Interviewer: How does an antibody grip a patch of strands and loops where acidic and basic side chains sit among prolines and a phenylalanine? That is the problem posed by this SHSP domain-containing protein from Verrucomicrobiota.

The target sequence is: MEYFTRKAYEATQAPKGRKAWHQLEKQYTTHLRSINPLLKDGWRSVATQDLSDEVLQVAERPAFDQVILELESHVLILRGVRQARLPEPTVEPPSWICHEIHVVDDDTVELKVLLSEGEIRVTAEEARIYCSDAGAFRRTA

The starting antibody Fv, numbered sequentially along each chain, is: VH: QVQLQQSGDDLVKPGASVKLSCKASGYLFTQYYMDWIKQRPGQGLEWIGRIFPYYGFTYYNEIFKGKATLTVDISSSTAYIQLSSLSSEDSAVYFCARYDSWNLRMAYWGQGTSVTVSS VL: DIQMTQSPASLSASVGETVTITCRTSGDISSVVAWYQQKQGKSPQLLVYNTDNLADGVPSRFSGSGSVTQYTLKISSLQPEDFGNYYCQHFYSIPLTFGGGTKVEIK

The predicted pose of the binder on its target:
């Protein structure tokens, strides 16, 4: 995480830390504006979607080039995946705190996610996000 | 040590169904995909699909949709494949194999189950 | 779908010879390829994964190389136990596919 670090998040328990966090949000918004011309529509949708406090119900990599993240009210599908670090399945799944989008090269974008416990990092060519019943995706087996 | 023990060979009639099993031991069953592979006599290998036991999610090769159904029983650490509407084209050896998505390899295979479809 | 074109389909070689088996892919698979040996009546055994990583217990006379769309398995100083069938496979995308296989026979 370049803007929303674990340390900065932990500091939000105090007013000074919360003020610093809001400044990071403004800096990140400026960053998003600067990279927006380089993003495909799917990545723009991920970049602007508020996913805070959603429970991460599924994190899986069914093939090298694909990652699937299922949240309570959203499904994020990443294609053309180059690298991925995902949390293992747990009985008490973590919550999504925030995420960052960073351009890596002409074809790829990096998604970094700060979770209530742990982090996600995925570098991929394409992203799609759906606002739907999380169970709807599982019925396509 | 990782082991995959498959069920015994089957002789079945055309139009019937068969359910083959793959019992896993020596590792955390829910943390690895289980893949199924078909090999007809004297022929190469065909990937059928995979299942992730923790969530029960399945991914199929399109040519096996409607033919194969992958399931698991977590309590017995056993993966299953059900083959429906059997024909002579389904006569083959069926392998289970553990897929390691971290290291991108299938190092552990079952011994195979031979299914023979005869009239 | 990624197609795996394996060549040759068969070859004959003497003990002590060096042989090479090739897989070409219909698209870039980011080097996520494996090679298997299969003896008649047995399950496949992993030899090489991720292009050039030797699986545990596999003799050093086996080696893999390649990138993008062309990958090779090399067997140096062929031994009597190396005769059998060889397959490549990719793990890049669903569906996974295997090469058509190469039968290595004693000359």
């Amino acid at each position: 995480m370049e803007y929303f670090t674990r340390k900065a998040y932990e500091a939000t328990q105090a007013p000074k830390g919360r003020k610093a966090w809001h400044q990071l949000e403004k800096q990140y918004t400026t960053h998003l504006r600067s990279i927006n011309p380089l993003l495909k529509d799917g990545w723009r949708s991920v970049a602007t979607q508020d996913l805070s406090d959603e429970v991460l119900q599924v994190a899986e990599r069914p093939a090298f080039d694909q990652v699937i993240l299922e949240l309570e009210s959203h499904v994020l599908i990443l294609r053309g995946v180059r690298q991925a670090r995902l949390p293992e399945p747990t009985v008490e799944p973590p919550s999504w705190i925030c995420h960052e989008i960073h351009v890596v090269d002409d074809d790829t974008v990096e998604l970094k996610v700060l979770l209530s416990e742990g982090e996600i990092r995925v570098t991929a060519e394409e992203a799609r996000i759906y606002c739907s019943d999380a169970g709807a995706f599982r019925r396509t087996a | 040590q990782v082991q995959l023990q498959q069920s015994g060979d089957d002789l079945v009639k055309p139009g019937a169904s068969v359910k083959l099993s793959c019992k896993a031991s020596g590792y955390l069953f829910t943390q690895y995909y289980m893949d199924w592979i078909k090999q007809r006599p004297g022929q190469g290998l065909e990937w059928i699909g995979r299942i992730f036991p923790y969530y029960g999610f399945t991914y199929y090769n399109e040519i096996f949709k409607g033919k194969a159904t992958l399931t698991v029983d977590i309590s017995s650490s056993t993966a299953y494949i059900q083959l429906s509407s059997l024909s002579s084209e389904d006569s083959a050896v069926y392998f289970c194999a553990r897929y390691d998505s971290w290291n991108l390899r299938m190092a552990y295979w079952g011994q195979g189950t031979s299914v023979t479809v005869s009239s | 779908d990624i197609q795996m074109t394996q060549s040759p389909a068969s070859l004959s070689a003497s003990v002590g010879e060096t042989v090479t088996i090739t897989c070409r892919t219909s698209g870039d698979i980011s080097s996520v390829v494996a090679w298997y040996q299969q003896k008649q009546g047995k399950s496949p055994q992993l030899l090489v994964y991720n292009t050039d990583n030797l699986a545990d217990g596999v003799p050093s006379r086996f080696s893999g190389s390649g990138s993008v769309t062309q990958y090779t398995l090399k067997i140096s100083s062929l031994q009597p136990e190396d005769f059998g069938n060889y397959y490549c496979q990719h793990f890049y995308s669903i569906p996974l596919t295997f090469g058509g296989g190469t039968k290595v026979e004693i000359k």

Designer: Nothing here is measured; structures and outcomes alike are computed predictions. At the start, the heavy chain covers target E60, P62 and P89, while the light chain gathers around target F64.

Interviewer: Does heavy-chain Y54K + light-chain S30D push affinity up or down?

Designer: Down, the prediction says. Heavy-chain Y54 rests on target P89 and hydrogen-bonds to the T90 backbone, whereas lysine finds no steady partner. Heavy-chain F52 and Y33 also lose contacts. Light-chain D30 still touches target F64, so I suspect the lysine, though neither mutation is isolated.

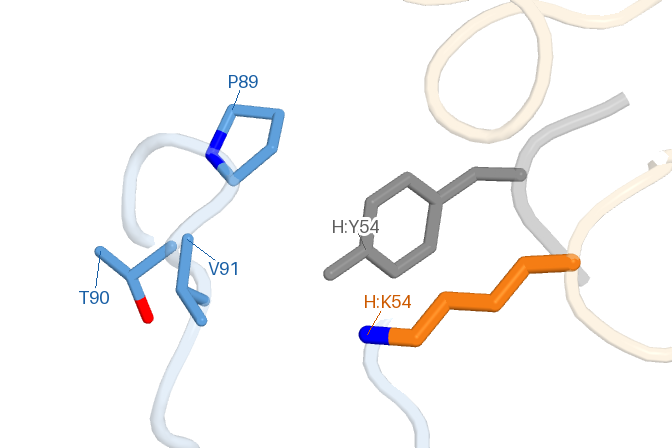
Heavy-chain Y54K, old side chain gray and new orange, is shown with target P89, T90 and V91 in blue. Dashes in these pictures mark polar contacts in a single prediction; the text follows the consensus of the predictions, so the two can differ.

Interviewer: Does heavy-chain Y59F + light-chain S93L bind more tightly than the parent sequence?

Designer: No, predicted binding is far weaker. Phenylalanine keeps the contact with target P62 but lacks the hydroxyl that bonds to E60, and the pose shifts. Light-chain position 93 only grazes the target either way, which makes the missing hydroxyl the likelier cause.

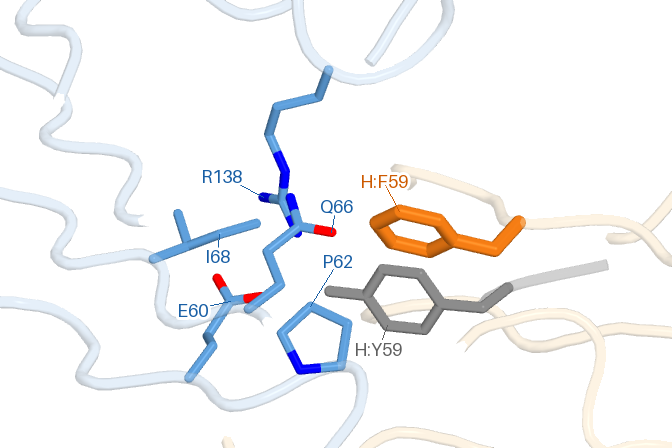
Heavy-chain Y59F is shown with target E60, P62 and I68.

Interviewer: Is heavy-chain Y54N + Y59T + L104K affinity-enhancing, affinity-reducing or neutral?

Designer: Strongly affinity-reducing, as modelled. The original residues lie against target P89, P62 and F64, respectively. This design has no reliable placement, so its contacts are unknown, but trading those rings and a leucine for polar side chains plausibly removes too much packing.

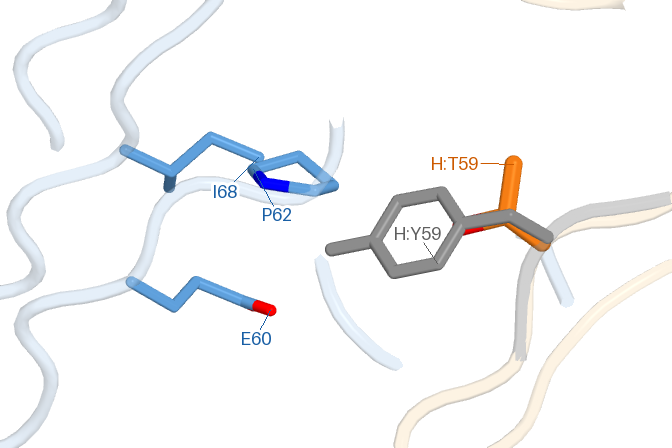
Heavy-chain Y59T is laid onto the earlier pose beside target E60, P62 and I68.

Interviewer: Can heavy-chain Q31E + Y33E + Y54L out-bind the parent sequence?

Designer: No, it is predicted to fall far short, again without a trustworthy pose. Heavy-chain Y33 normally bonds to target E60 and the R61 backbone, so glutamate there may repel E60. Heavy-chain E31 would add an acid near target E88, and leucine cannot reproduce the tyrosine's bond to target T90.

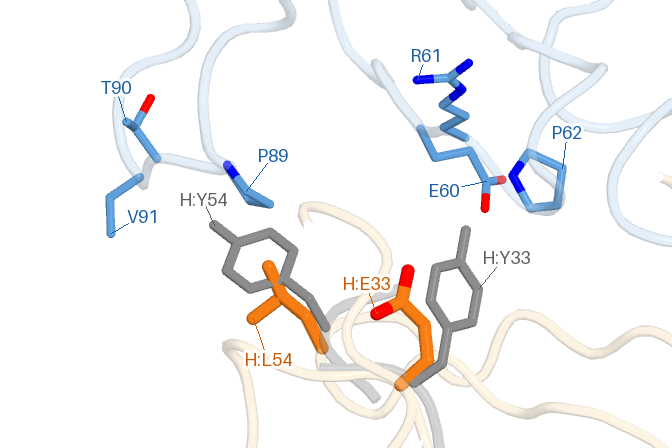
Heavy-chain Y54L and Y33E are laid onto the earlier pose beside target E60, R61, P89 and T90.

Interviewer: Better, worse or a tie for heavy-chain F57N + W102R + light-chain S30R?

Designer: Better, by prediction, so this becomes the parent sequence. Heavy-chain N57 gives up the ring's packing against target V58 and R138 but hydrogen-bonds to E60. Heavy-chain R102 forms a salt bridge with target E88, which tryptophan hardly reaches. Light-chain R30 keeps target F64 and adds R82, despite their like charges. Pairing with the target's acids probably helps, but the credit stays shared.

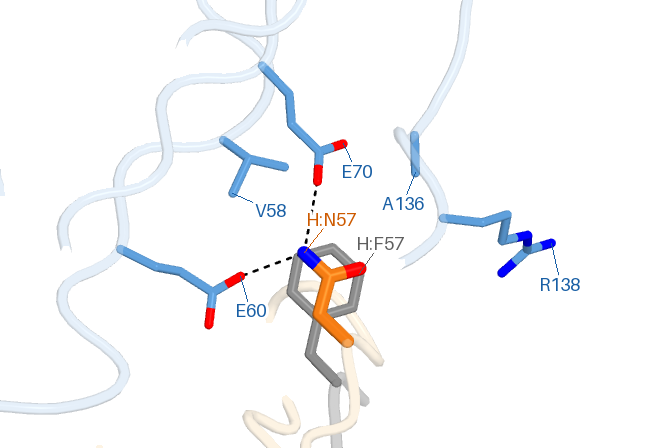
Heavy-chain F57N is shown with target V58, E60 and R138.

Interviewer: Does heavy-chain R50Y + Y55F + light-chain F91L leave binding unchanged?

Designer: No, computed binding drops sharply. Heavy-chain position 50 exchanges a hydrogen bond to the target P62 backbone for simple packing, and F55 leaves target E60 and P89 for Q57, keeping V58. The pose moves, and heavy-chain Y59 loses its bond to target E60. Light-chain L91 retains its backbone bond, pointing to trouble in the heavy chain.

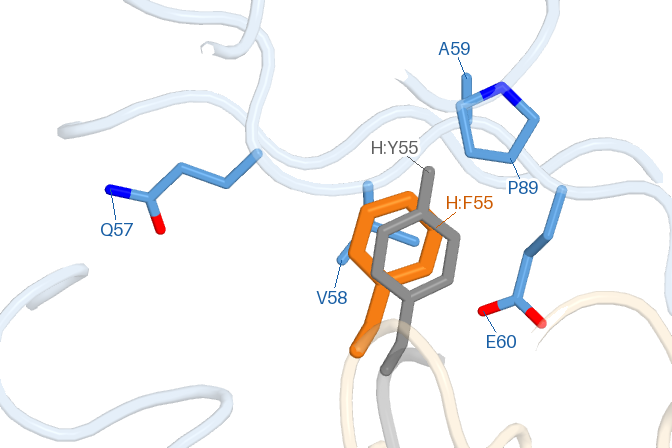
Heavy-chain Y55F is shown with target Q57, V58, E60 and P89.

Interviewer: Which way does heavy-chain F52G + Y59R + light-chain Y92E move affinity?

Designer: Far down, in the prediction, and no dependable arrangement emerges. The lost heavy-chain rings cover target E60, P62, I68 and P89, and the light-chain ring covers target F64 and D65. Glycine and charged side chains are probably poor substitutes for those broad surfaces.

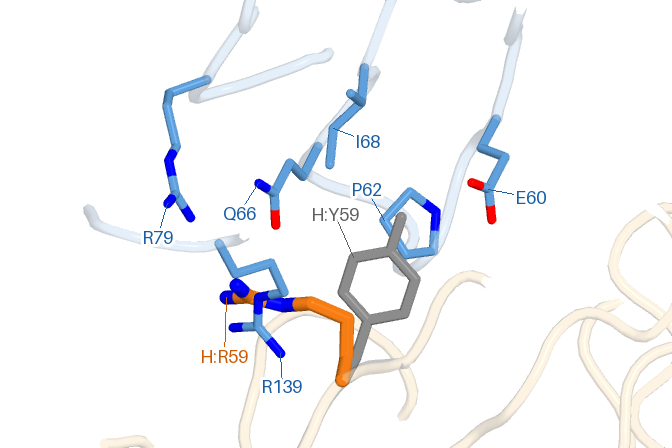
Heavy-chain Y59R is laid onto the earlier pose beside target E60, P62 and I68.

Interviewer: Is heavy-chain L104F + light-chain Y92F a tighter binder than the parent sequence?

Designer: Yes, it is predicted to bind more tightly, and both mutations carry forward. Leucine touches target F64, while the larger phenylalanine also reaches R61; aromatic rings generally suit both partners. Light-chain F92 preserves the packing and backbone bonds with target F64 and D65, so the hydroxyl seems dispensable. Heavy-chain Y54 also gains a bond to the target V91 backbone.

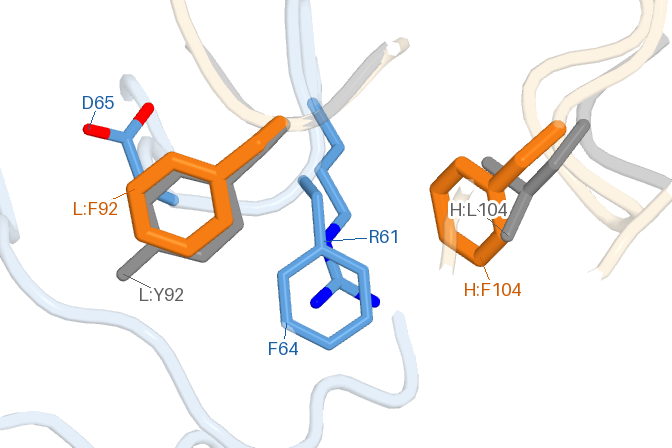
Light-chain Y92F and heavy-chain L104F are shown with target R61, F64 and D65.

Interviewer: How would you classify heavy-chain Y33L + light-chain R30K?

Designer: Affinity-reducing, as computed. Leucine loses the tyrosine's hydrogen bond to target E60 and its contact with P62. Light-chain K30 still meets target F64 but stops packing against R82 while remaining near its positive charge. Either change could contribute.

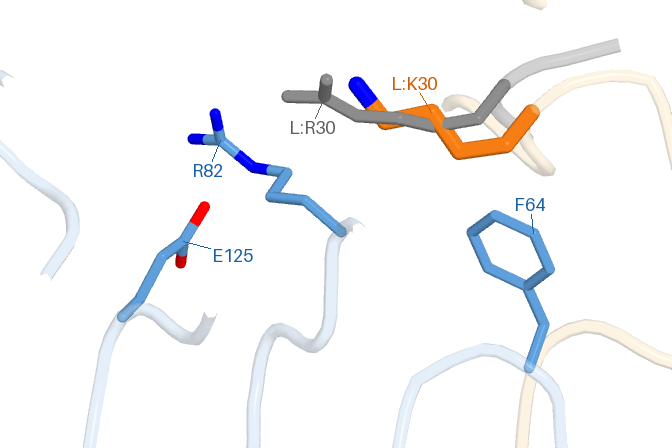
Light-chain R30K is shown with target F64, R82 and E125.

Interviewer: Can heavy-chain Y59F + Y99R + S101T beat the parent sequence?

Designer: No, its predicted binding falls short. Heavy-chain R99, unlike the tyrosine, bonds to the target P62 backbone, while heavy-chain R50 switches from that backbone to a salt bridge with target E60. Heavy-chain position 101 still only brushes target R61. Phenylalanine again forfeits the hydrogen bond to target E60, and the rearrangement apparently fails to compensate.

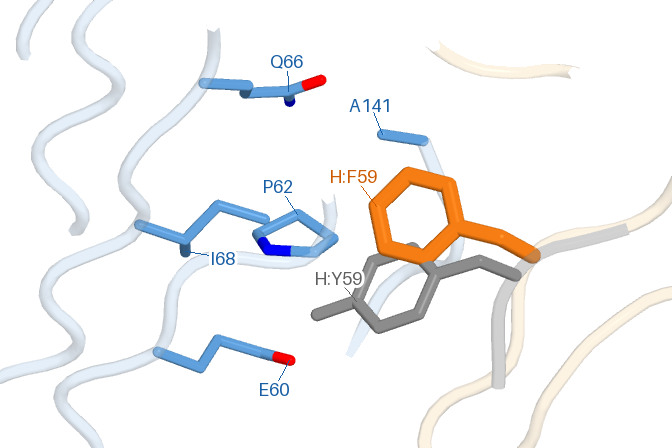
Heavy-chain Y59F is shown with target E60, P62 and I68.

Interviewer: Would you tag heavy-chain Y55P + light-chain F92M as better, worse or a tie?

Designer: Roughly a tie in the prediction, so the parent sequence stays. Proline keeps target V58 but releases E60 and P89, while methionine preserves the light-chain contacts. Heavy-chain F52 and Y54 lose their hold on the target's P89 loop, and heavy-chain N57 gains a bond to target E70, perhaps offsetting that.

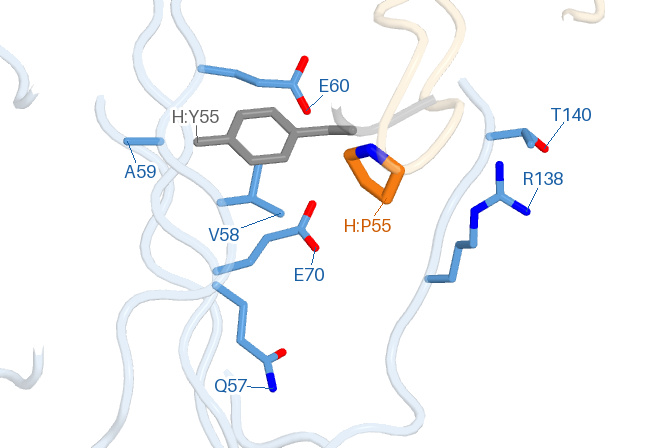
Heavy-chain Y55P is shown with target V58, E60 and E70.

Interviewer: Is binding unchanged by heavy-chain N57E + light-chain V32T?

Designer: No, modelled binding goes down. In the parent sequence, the asparagine hydrogen-bonds to target E60 and R138. Glutamate loses both bonds and sits near target E70, where repulsion is likely. Contacts with the target's P89 loop also slip, while light-chain T32 touches target F64 as valine does.

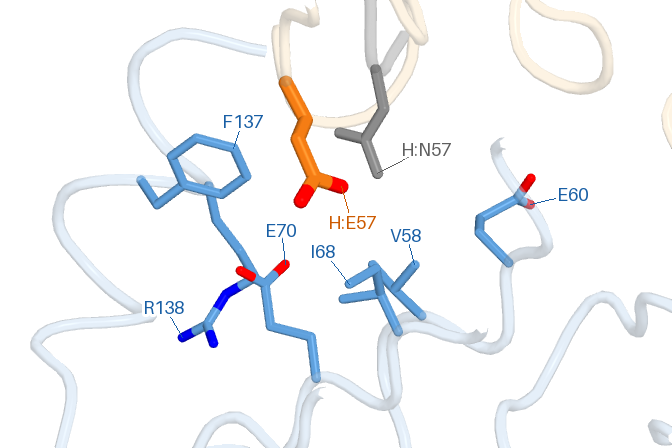
Heavy-chain N57E is shown with target E60, E70 and R138.

Interviewer: Does heavy-chain Q31F + Y55S + light-chain F91E raise or lower affinity?

Designer: It raises predicted affinity, making this the parent sequence. Heavy-chain F31 lies against target E88 and P89, which glutamine only skims. Heavy-chain S55 keeps target V58 and exchanges packing against E60 and P89 for a hydrogen bond to E60. Light-chain position 91 bonds to target F64 through its backbone, which may explain why glutamate is tolerated. Some neighbouring contacts are lost, and no mutation can be credited alone.

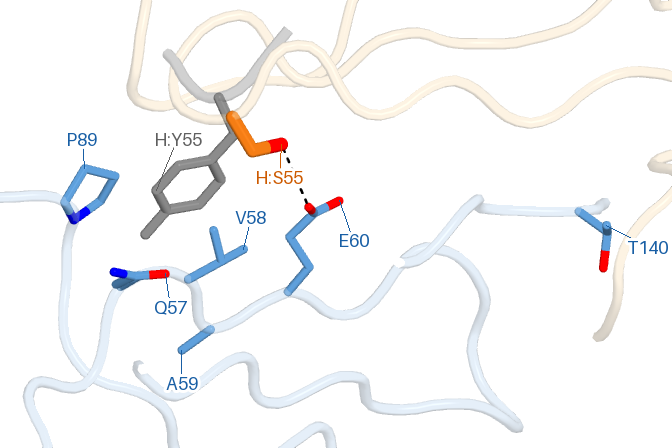
Heavy-chain Y55S is shown with target V58, E60 and P89.

Interviewer: Does heavy-chain F52W + N57D + Y59P tighten binding?

Designer: No, it is expected to be much weaker. Tryptophan extends from target E60 onto V58 and A59, but heavy-chain positions 55, 57 and 59 all lose their hydrogen bonds to target E60. Aspartate puts a negative charge beside that acid, and proline scarcely reaches target P62. Extra packing seemingly cannot replace those donors.

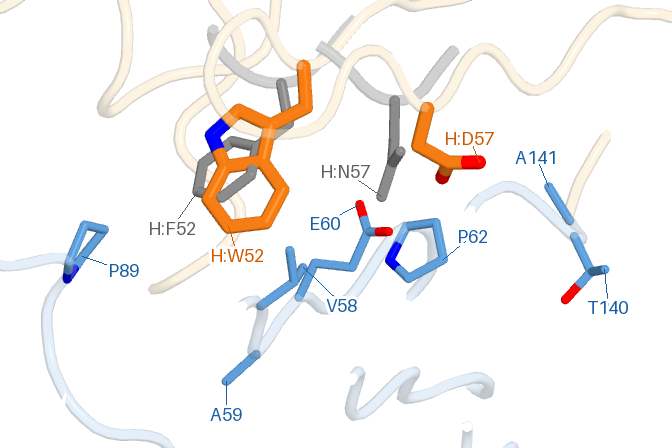
Heavy-chain N57D and F52W are shown with target V58, A59 and E60.

Interviewer: Is heavy-chain T30R + Y33P + S55F enhancing, reducing or neutral?

Designer: It reduces predicted affinity. Arginine makes no lasting contact where threonine grazes target P89, and proline loses the tyrosine's hold on target E60, R61 and P62. Phenylalanine gains target Q57 and R138 but surrenders serine's bond to E60. Stripping partners from that acid is again a plausible cause.

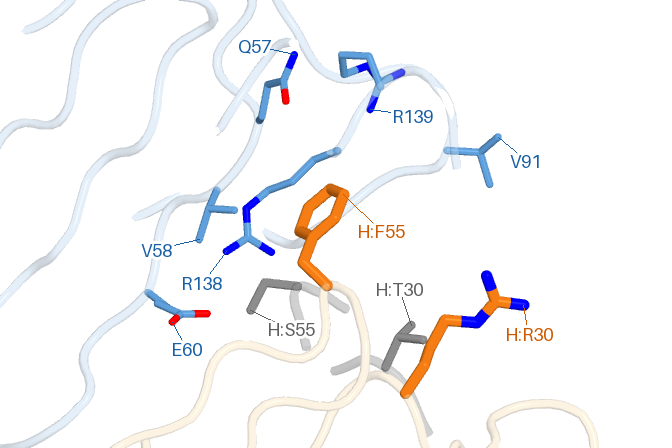
Heavy-chain S55F and T30R are shown with target Q57, V58, E60 and R138.

Interviewer: Which design comes out best overall?

Designer: The one carrying heavy-chain Q31F + Y55S + F57N + W102R + L104F and light-chain S30R + F91E + Y92F. It is predicted to bind far better than the start, with a confidently modelled interface.

Its sequence is: VH: QVQLQQSGDDLVKPGASVKLSCKASGYLFTFYYMDWIKQRPGQGLEWIGRIFPYSGNTYYNEIFKGKATLTVDISSSTAYIQLSSLSSEDSAVYFCARYDSRNFRMAYWGQGTSVTVSS VL: DIQMTQSPASLSASVGETVTITCRTSGDIRSVVAWYQQKQGKSPQLLVYNTDNLADGVPSRFSGSGSVTQYTLKISSLQPEDFGNYYCQHEFSIPLTFGGGTKVEIK

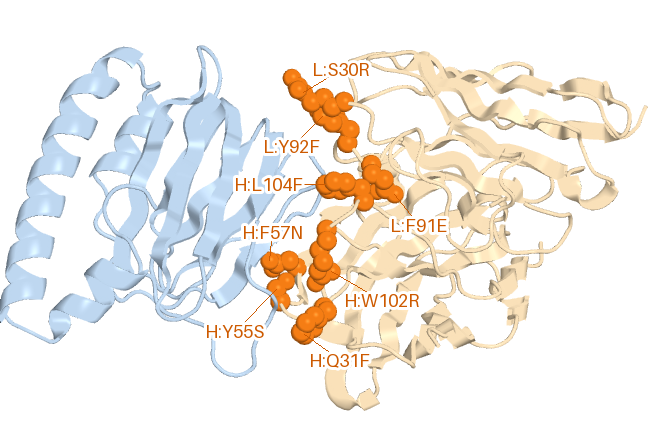
The final complex shows the target in pale blue, the binder in pale orange and the mutated side chains as orange spheres.

Interviewer: What does this target want from a binder?

Designer: The predictions favor neutral hydrogen-bond donors around target E60: heavy-chain Y33, S55, N57 and Y59. Around target F64, they favor nonpolar packing from heavy-chain F104 and light-chain V32 and F92, with backbone bonds from light-chain positions 91 and 92. Near target E88 and P89, they favor a positive charge at heavy-chain 102 and rings at heavy-chain 31 and 54, while heavy-chain R50 holds the target P62 backbone.

They disfavor acids at heavy-chain 57 and replacing heavy-chain Y33 or Y59; even designs with phenylalanine at 59 fare worse. Because the mutations come in groups, each of these preferences remains an inference.